# Reading a nanobody interface, step by step

The target is a DUF7793 domain-containing protein from Cytophaga sp.

Target sequence: MSEHTIYEIEQLKHWIQDGIVHGVYKRDGIITLDVAKQIISLRLGMQNGEIHPAIAYLSESHIITPAARKYFAKEAYIGLTKMAVIVNSKMKSNFLNIYILIDKPVKPTRVFTNKEEAIKWLKS

Starting nanobody binder, numbered sequentially along the chain: EVQLVESGGGVVQPGGSLRLSCVASRIIVSKSVMAWYRQTPGNQRDWLATIINKKIINYADSVKGRFTVSRDNAKNTVYLQMNSLRPEDTALYYCRDMFRDYWGQGTLVTVSS

Backbone model:
């Protein structure tokens, strides 16, 4: 069955497809710690106790507070094995160097510009 | 149709306590992601707490330690126990089913001296 249930709040859309949790940020705004906790609560509810690799799609639009970034890098990896981050621009690698090098996510995390390569890595 | 009915609001002095109830129909609260929010006039609804199952409960920092979410599956009811209430807690309090994006109509809490 190729259909999947989409769970969303105003800032985020999640779904599970082929054993991978997908997340897309939908709108402009500040992602505070409280918003981050709501995002992760919805994802965990969708996973229903299962553990998955994840793929996150990022674009230029959001301000993420330092507290939210630290939460994403640590507590928010509950229920995940690893995470691929898709960026729309190779110039955005500097943005993600902050996340990888400074926030130091607690599970394997890699940055890609190609979705197919990200999926290949998630399945390896 | 999903219905969420909040109750238990009222007027209380600073430092007091209230227990809010959210009774759900046509959904099973233990199989959903249930949350509490509050709203003051002219502002967006603020997230307070989420309960997914017995193991996973998250709180906003502003209420952590003072508010407790719980659930009674037999009554299909979610609770918000509010202690050490402050004037800043005055708001309309909403229950939400996050899977279906349904909201109750809210129950008013007023904390005043």
């Amino acid at each position: 069955m190729s259909e999947h249930t989409i769970y969303e709040i105003e800032q985020l859309k999640h779904w599970i497809q082929d054993g991978i949790v997908h997340g897309v940020y939908k709108r402009d705004g500040i992602i505070t710690l409280d918003v981050a906790k709501q995002i992760i609560s919805l994802r965990l509810g969708m996973q229903n106790g299962e553990i998955h690799p994840a793929i996150a799609y990022l674009s230029e639009s959001h301000i993420i507070t330092p507290a939210a970034r630290k939460y994403f890098a640590k507590e928010a990896y509950i229920g995940l094995t690893k995470m691929a981050v898709i960026v729309n621009s190779k110039m955005k690698s500097n943005f993600l160097n902050i996340y990888i090098l400074i926030d130091k996510p607690v599970k394997p995390t890699r940055v890609f510009t190609n979705k197919e390569e990200a999926i290949k890595w998630l399945k390896s | 149709e999903v219905q969420l009915v909040e109750s238990g609001g009222g007027v209380v002095q600073p430092g007091g306590s209230l227990r809010l109830s959210c009774v759900a129909s046509r959904i099973i609260v233990s199989k959903s992601v249930m949350a509490w929010y509050r709203q003051t006039p002219g502002n967006q609804r603020d997230w307070l707490a989420t309960i997914i199952n017995k193991k996973i409960i998250n709180y906003a920092d502003s209420v952590k330690g003072r508010f407790t979410v719980s659930r009674d599956n037999a009554k299909n009811t979610v609770y918000l126990q509010m202690n050490s209430l402050r004037p800043e807690d005055t708001a309309l309090y909403y229950c939400r089913d996050m899977f279906r994006d349904y909201w109750g109509q809210g129950t008013l809490v007023t904390v005043s001296s």

Every structure and binding verdict here comes from computation, with no experimental measurement behind it.

## Step 1: Phe99

What does tyrosine in place of the binder's Phe99 do to predicted binding? It weakens it sharply. Phe99, in CDR3, rests against the target's Tyr7, Leu42, Gly45 and Met46, a largely nonpolar patch where a strand meets a helix. With tyrosine, no reliable complex emerges, perhaps because the added hydroxyl lacks room or a polar partner. The starting design remains the incumbent, the best so far.

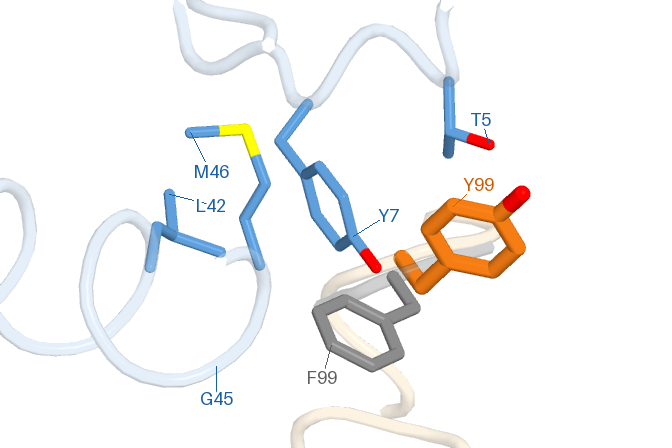
Tyrosine (orange) in place of Phe99 (gray), with target residues in blue, including Tyr7, Leu42 and Met46. Here and below, any dashes link polar atoms that lie close in one sampled model; the text follows the consensus of the predictions, so the two can differ.

## Step 2: Phe99

True or false: serine in place of Phe99 weakens predicted binding? True, and badly. The binder finds no dependable placement. Serine is small and polar, so it probably leaves bare the greasy surface that the ring covered. Phenylalanine stays.

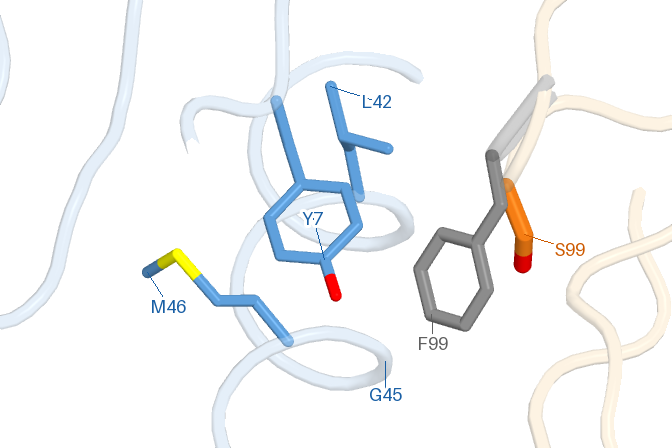
Serine in place of Phe99, overlaid on the earlier pose near target Tyr7, Leu42 and Met46.

## Step 3: Phe99

Is predicted binding tighter or looser with tryptophan in place of Phe99? Much looser, with no trustworthy docking. Tryptophan is aromatic and hydrophobic too, but its double ring may be too bulky for the space between target Tyr7 and the helix. The incumbent stands.

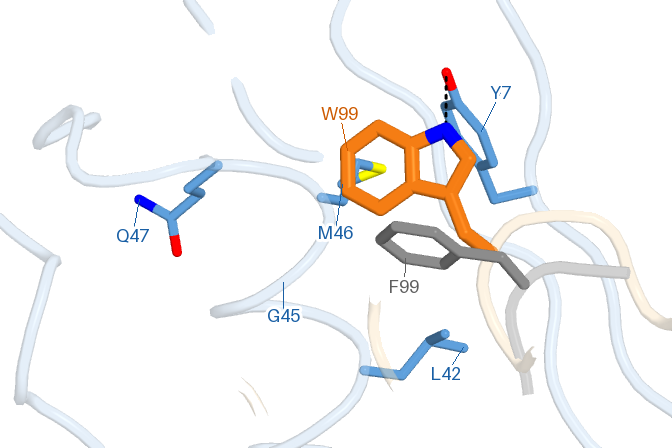
Tryptophan in place of Phe99, near target Tyr7, Leu42 and Met46.

## Step 4: Lys55

What does arginine in place of Lys55 do to predicted binding? It strengthens it. Neither side chain at this CDR2 position keeps in steady touch with the target, and both are positively charged, so the contacts leave the gain unexplained. The Arg55 design becomes the incumbent.

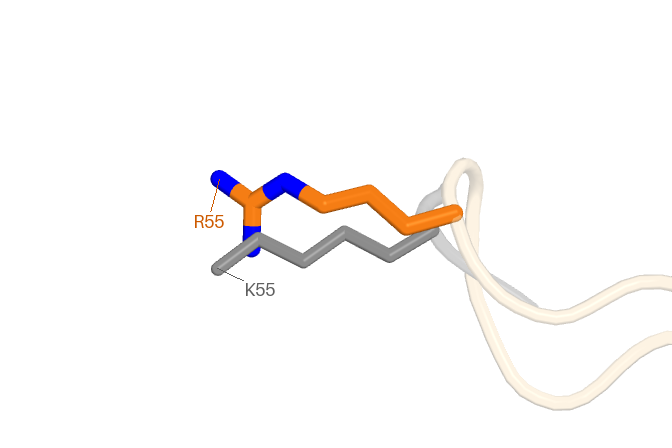
Arginine in place of Lys55, with no target residue close enough to draw.

## Step 5: Asn58

True or false: arginine in place of Asn58 lowers predicted affinity? True, by a wide margin. Asn58, in CDR2, hydrogen-bonds to Ser41 on the target helix, and with arginine the model cannot settle on a complex. A long side chain may overshoot so close a partner, and its positive charge may sit poorly near target Lys37. Asparagine is retained.

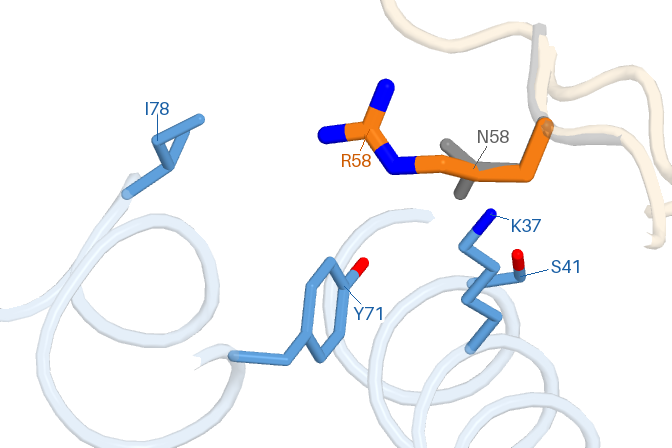
Arginine in place of Asn58, overlaid on the earlier pose near target Lys37 and Ser41.

## Step 6: Phe99

Is modelled binding tighter or looser with serine in place of Phe99, now alongside Arg55? Far looser. This time a shifted pose forms. Ser99 touches target Gly45 and makes a backbone hydrogen bond to Tyr7, but no longer reaches Leu42 or Met46.

Elsewhere, binder Val33 gains contact with Gly45, while Ile52 loses Ser41. Asn58 gives up its hydrogen bond to Ser41 and leans on Lys37, and binder Asp61 trades its salt bridge with Lys37 for a backbone hydrogen bond to Asp34. This rearrangement suggests that the ring helps hold the whole binder in register. The incumbent is unchanged.

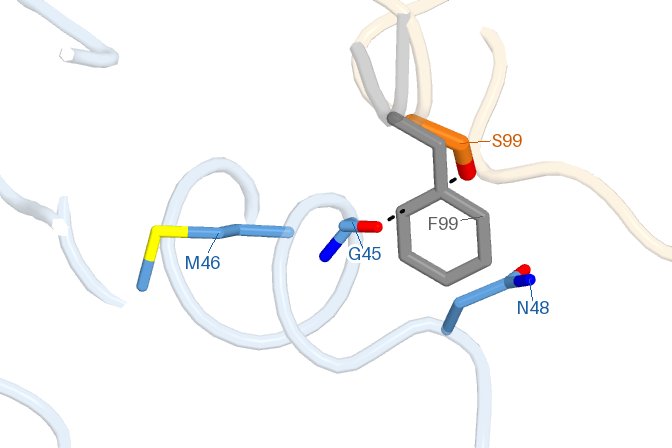
Serine in place of Phe99, with the old binder overlaid on the new pose near target Gly45 and Met46.

## Step 7: Phe99

What does tyrosine in place of Phe99 do to predicted binding with Arg55 present? It weakens it severely again, leaving no credible pose. Arg55 evidently does nothing to make the patch around target Leu42 and Met46 accept a hydroxyl. Phe99 is kept.

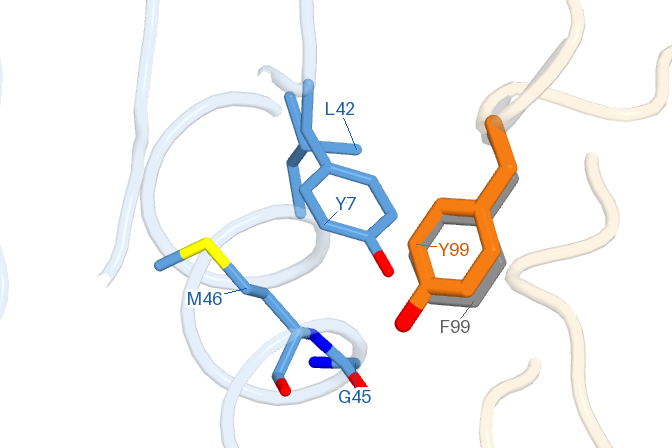
Tyrosine in place of Phe99, beside target Tyr7, Leu42, Gly45 and Met46.

## Step 8: Asn58, Arg96 and Asp101

True or false: phenylalanine in place of Asn58, asparagine in place of Arg96 and isoleucine in place of Asp101 together weaken predicted binding? True, greatly, and the binder's placement becomes uncertain.

Phenylalanine cannot make Asn58's hydrogen bond to target Ser41. In CDR3, Arg96 had grazed target Ile9, Glu10 and Gln38, and Asp101 had brushed Glu8 and Ile9. Both lose their charges. No single substitution can be blamed, and none is carried forward.

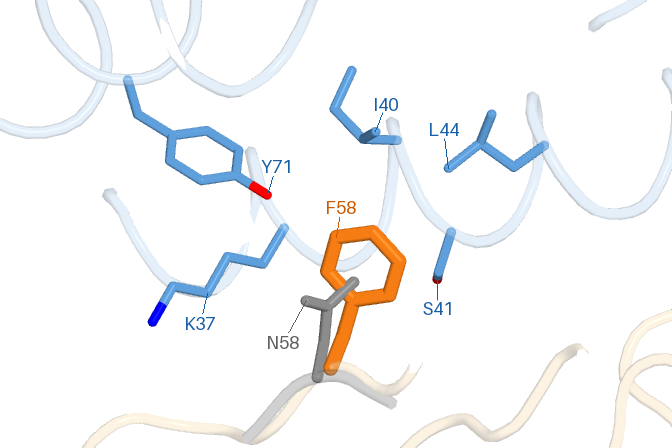
Phenylalanine in place of Asn58, near target Lys37, Ser41, Leu44 and Tyr71.

## Step 9: Asp101

Is predicted binding tighter or looser with alanine in place of Asp101? Much looser. The faint contact with target Glu8 and Ile9 disappears, while binder Val33 gains contact with Gly45. Such small changes hardly explain the loss, though a polar group here may help shape CDR3 or suit the neighboring target strand. The incumbent keeps aspartate.

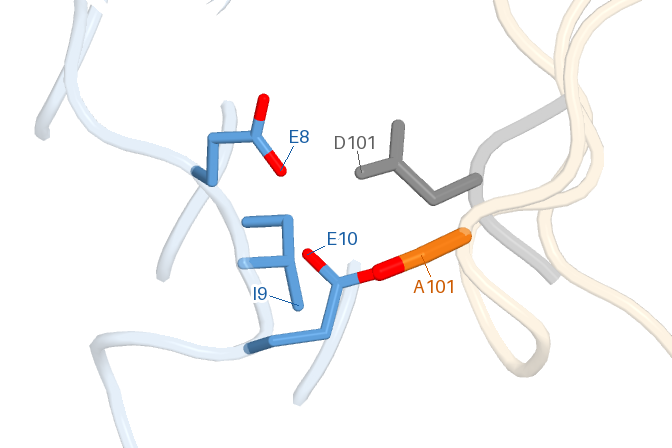
Alanine in place of Asp101, near target Glu8, Ile9 and Glu10.

## Step 10: Phe99

What does isoleucine in place of Phe99 do to expected binding? It weakens it markedly. Ile99 still meets target Tyr7 but loses Leu42, Gly45 and Met46. Binder Val33 gains contact with Gly45, and framework Tyr37 stops nestling against target Gln38. Hydrophobicity alone seems insufficient, since a branched chain cannot spread across the patch as a flat ring does. The substitution is dropped.

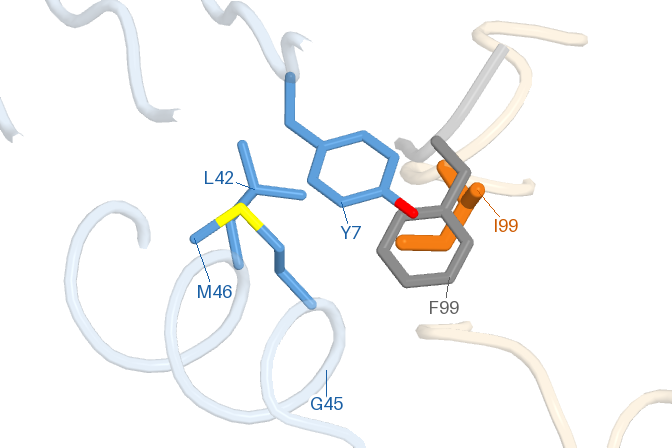
Isoleucine in place of Phe99, near target Tyr7, Leu42 and Met46.

## Step 11: Arg96

True or false: phenylalanine in place of Arg96 makes a weaker predicted binder? True, far weaker, with no convincing complex. Arginine only skims target Ile9, Glu10 and Gln38, but its positive charge may complement the acidic Glu10, which a neutral ring cannot do. Arg96 remains.

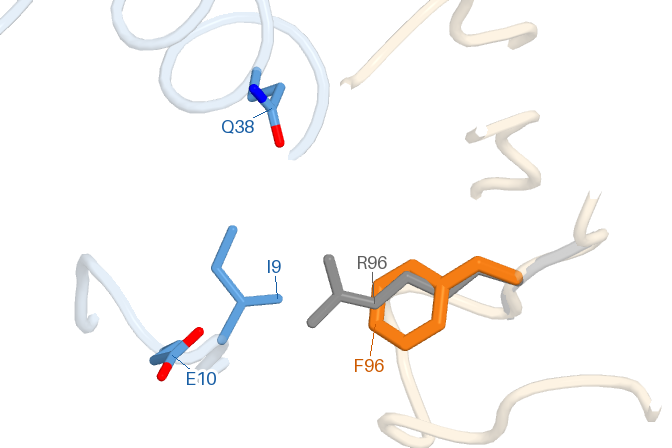
Phenylalanine in place of Arg96, overlaid on the earlier pose near target Ile9, Glu10 and Gln38.

## Step 12: Phe99

Is computed binding tighter or looser with valine in place of Phe99? Far looser, and no pose can be trusted. Valine is shorter still than isoleucine and presumably cannot span the gap from target Tyr7 to Leu42 and Met46. The incumbent holds.

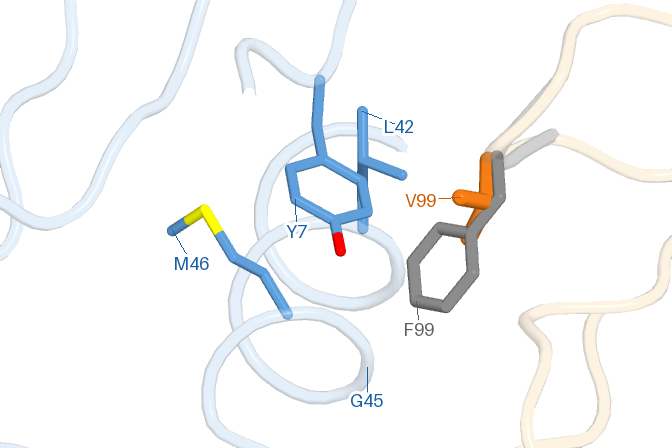
Valine in place of Phe99, near target Tyr7, Leu42 and Met46.

## Step 13: Asn58

What does glutamate in place of Asn58 do to predicted binding? It weakens it heavily, and the docking becomes unreliable. Glutamate could in principle accept a hydrogen bond from target Ser41 or pair with Lys37. Yet both charges have now fared poorly here, which suggests that the site prefers a short, neutral side chain. Asparagine stays.

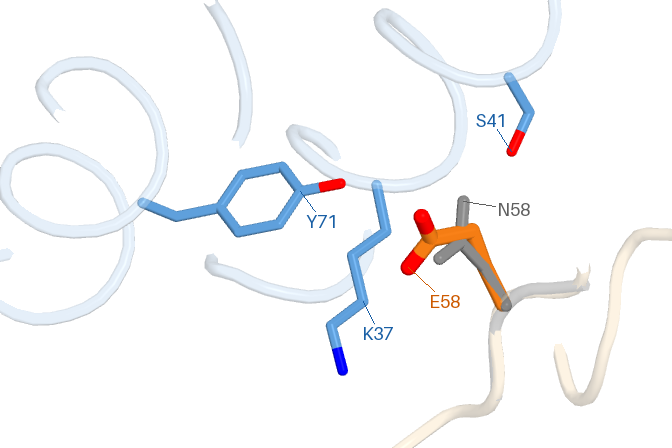
Glutamate in place of Asn58, overlaid on the earlier pose near target Lys37, Ser41 and Tyr71.

## Step 14: Met98

True or false: arginine in place of Met98 reduces predicted affinity? True, steeply. Met98, in CDR3, lies against target Ile9, and the variant yields no dependable complex. A charged group probably makes a poor neighbor for that hydrocarbon side chain. Methionine is kept.

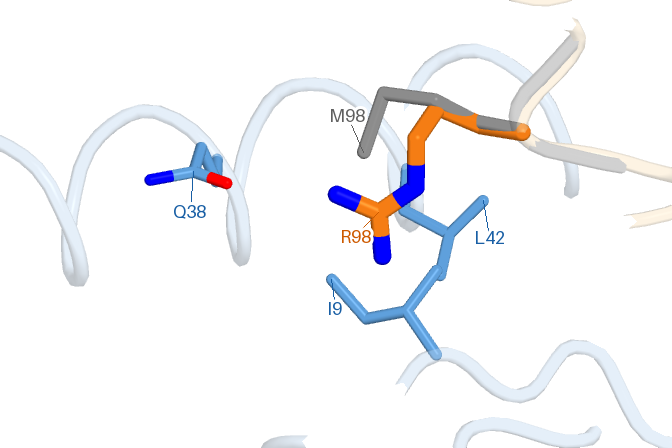
Arginine in place of Met98, overlaid on the earlier pose near target Ile9, Gln38 and Leu42.

## Step 15: Arg96

Is predicted binding tighter or looser with glycine in place of Arg96? Much looser, with no settled pose. Glycine removes the side chain facing target Glu10 and may make CDR3 floppier. A bulky replacement and a tiny one both do badly, pointing toward a need for arginine's charge or reach. The incumbent is unchanged.

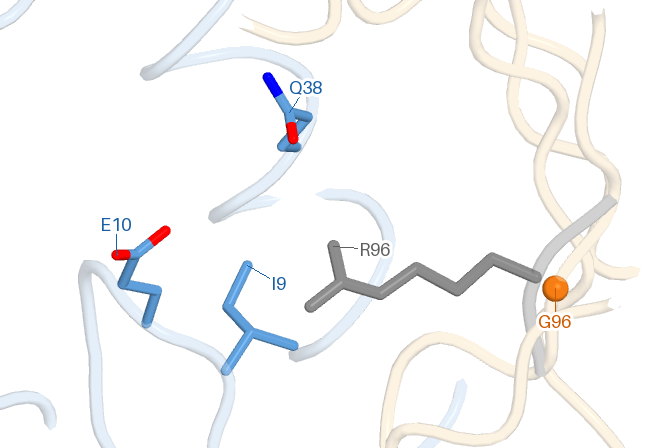
Glycine in place of Arg96, overlaid on the earlier pose near target Ile9, Glu10 and Gln38.

## Step 16: Ile52

What does valine in place of Ile52 do to predicted binding? It strengthens it. Ile52, in CDR2, touches target Ser41 and Leu44, whereas valine keeps only Ser41. Losing a contact does not itself explain a gain, but a side chain one carbon smaller may let the loop sit more comfortably against the helix. Val52 joins Arg55 in the new incumbent.

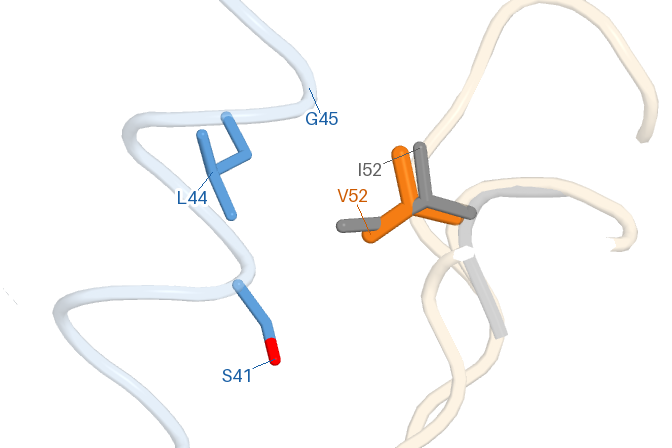
Valine in place of Ile52, near target Ser41, Leu44 and Gly45.

## Step 17: Val33

True or false: proline in place of Val33 weakens modelled binding? True, considerably. In the incumbent, this CDR1 valine sits snugly against target Ser41 and Gly45, and proline only grazes them. Gly45 has no side chain, so it probably leaves a hollow that valine fills better. Proline may also distort the binder's backbone. Val33 stays.

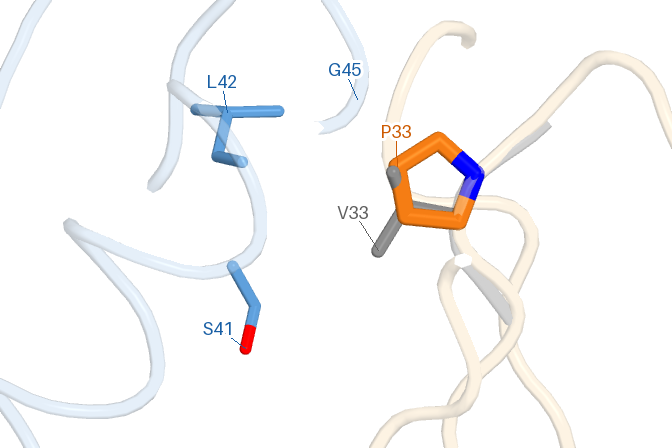
Proline in place of Val33, near target Ser41, Leu42 and Gly45.

## Step 18: Ile28, Asn58 and Asp101

Is predicted binding tighter or looser with alanine in place of Ile28, threonine in place of Asn58 and asparagine in place of Asp101? Tighter. Position 28, in CDR1, has no lasting target contact before or after. Thr58, short and neutral, preserves the contact with target Lys37 and the hydrogen bond to Ser41 that asparagine makes in the incumbent.

Asp101 has no steady contact by this point, whereas Asn101 hydrogen-bonds to the backbone of target Glu8. Its amide can donate a hydrogen bond and carries no negative charge to repel Glu8 or Glu10. That is a plausible source of the gain, but the substitutions arrive together and none can be credited alone. All three are carried forward.

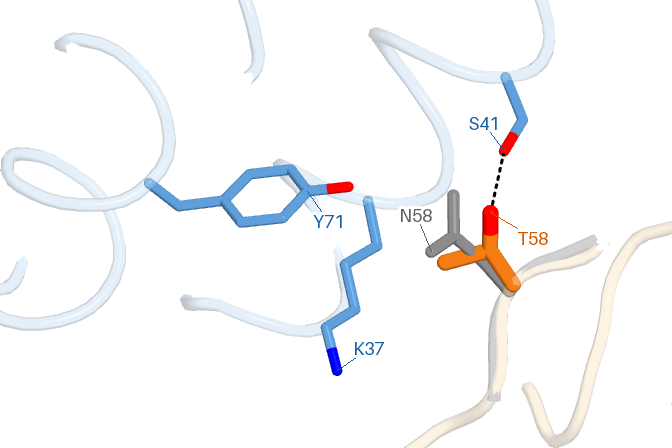
Threonine in place of Asn58, near target Lys37, Ser41 and Tyr71.

## What this target wants

The best design overall carries Ala28, Val52, Arg55, Thr58 and Asn101. It is predicted to bind far better than the starting nanobody, through a confidently modelled interface.

Final sequence: EVQLVESGGGVVQPGGSLRLSCVASRIAVSKSVMAWYRQTPGNQRDWLATIVNKRIITYADSVKGRFTVSRDNAKNTVYLQMNSLRPEDTALYYCRDMFRNYWGQGTLVTVSS

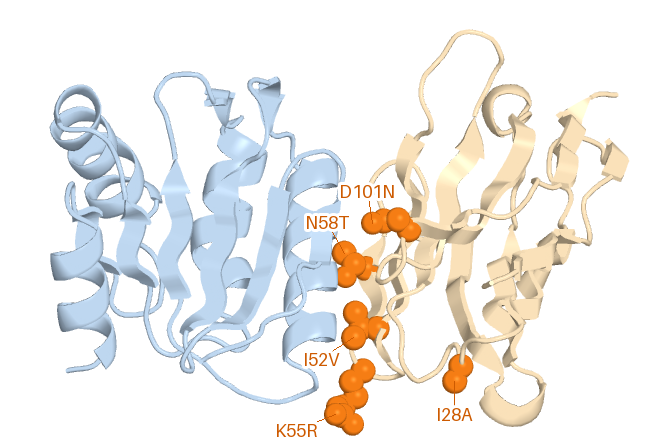
The final complex, with the target pale blue, the binder pale orange and the changed side chains as orange spheres.

The predictions favor phenylalanine at binder position 99, covering target Tyr7, Leu42, Gly45 and Met46. Every smaller, larger or more polar replacement tried does much worse. Elsewhere in CDR3, they favor a nonpolar Met98 and a positive Arg96, which forms a salt bridge with target Glu10 in the final model. Position 101 appears to suit a polar group, such as the asparagine bonded to Glu8's backbone.

Along the target helix, the predictions favor compact side chains: Val33 against Gly45, Thr50 and Val52 against Ser41, and a short, neutral hydrogen-bonding residue at 58. Other contacts, present at both start and finish but never varied, complete the interface. Binder Tyr37 hydrogen-bonds to Gln38, Trp47 lies across Asp34, Lys37 and Gln38, and Ile56 meets Leu44. Target Lys37 also takes a backbone hydrogen bond from Tyr59 and a salt bridge from Asp61.

The predictions argue against replacing Phe99, putting long charged side chains at 58, removing the charge at 96 or adding one at 98, and using alanine at 101 or proline at 33.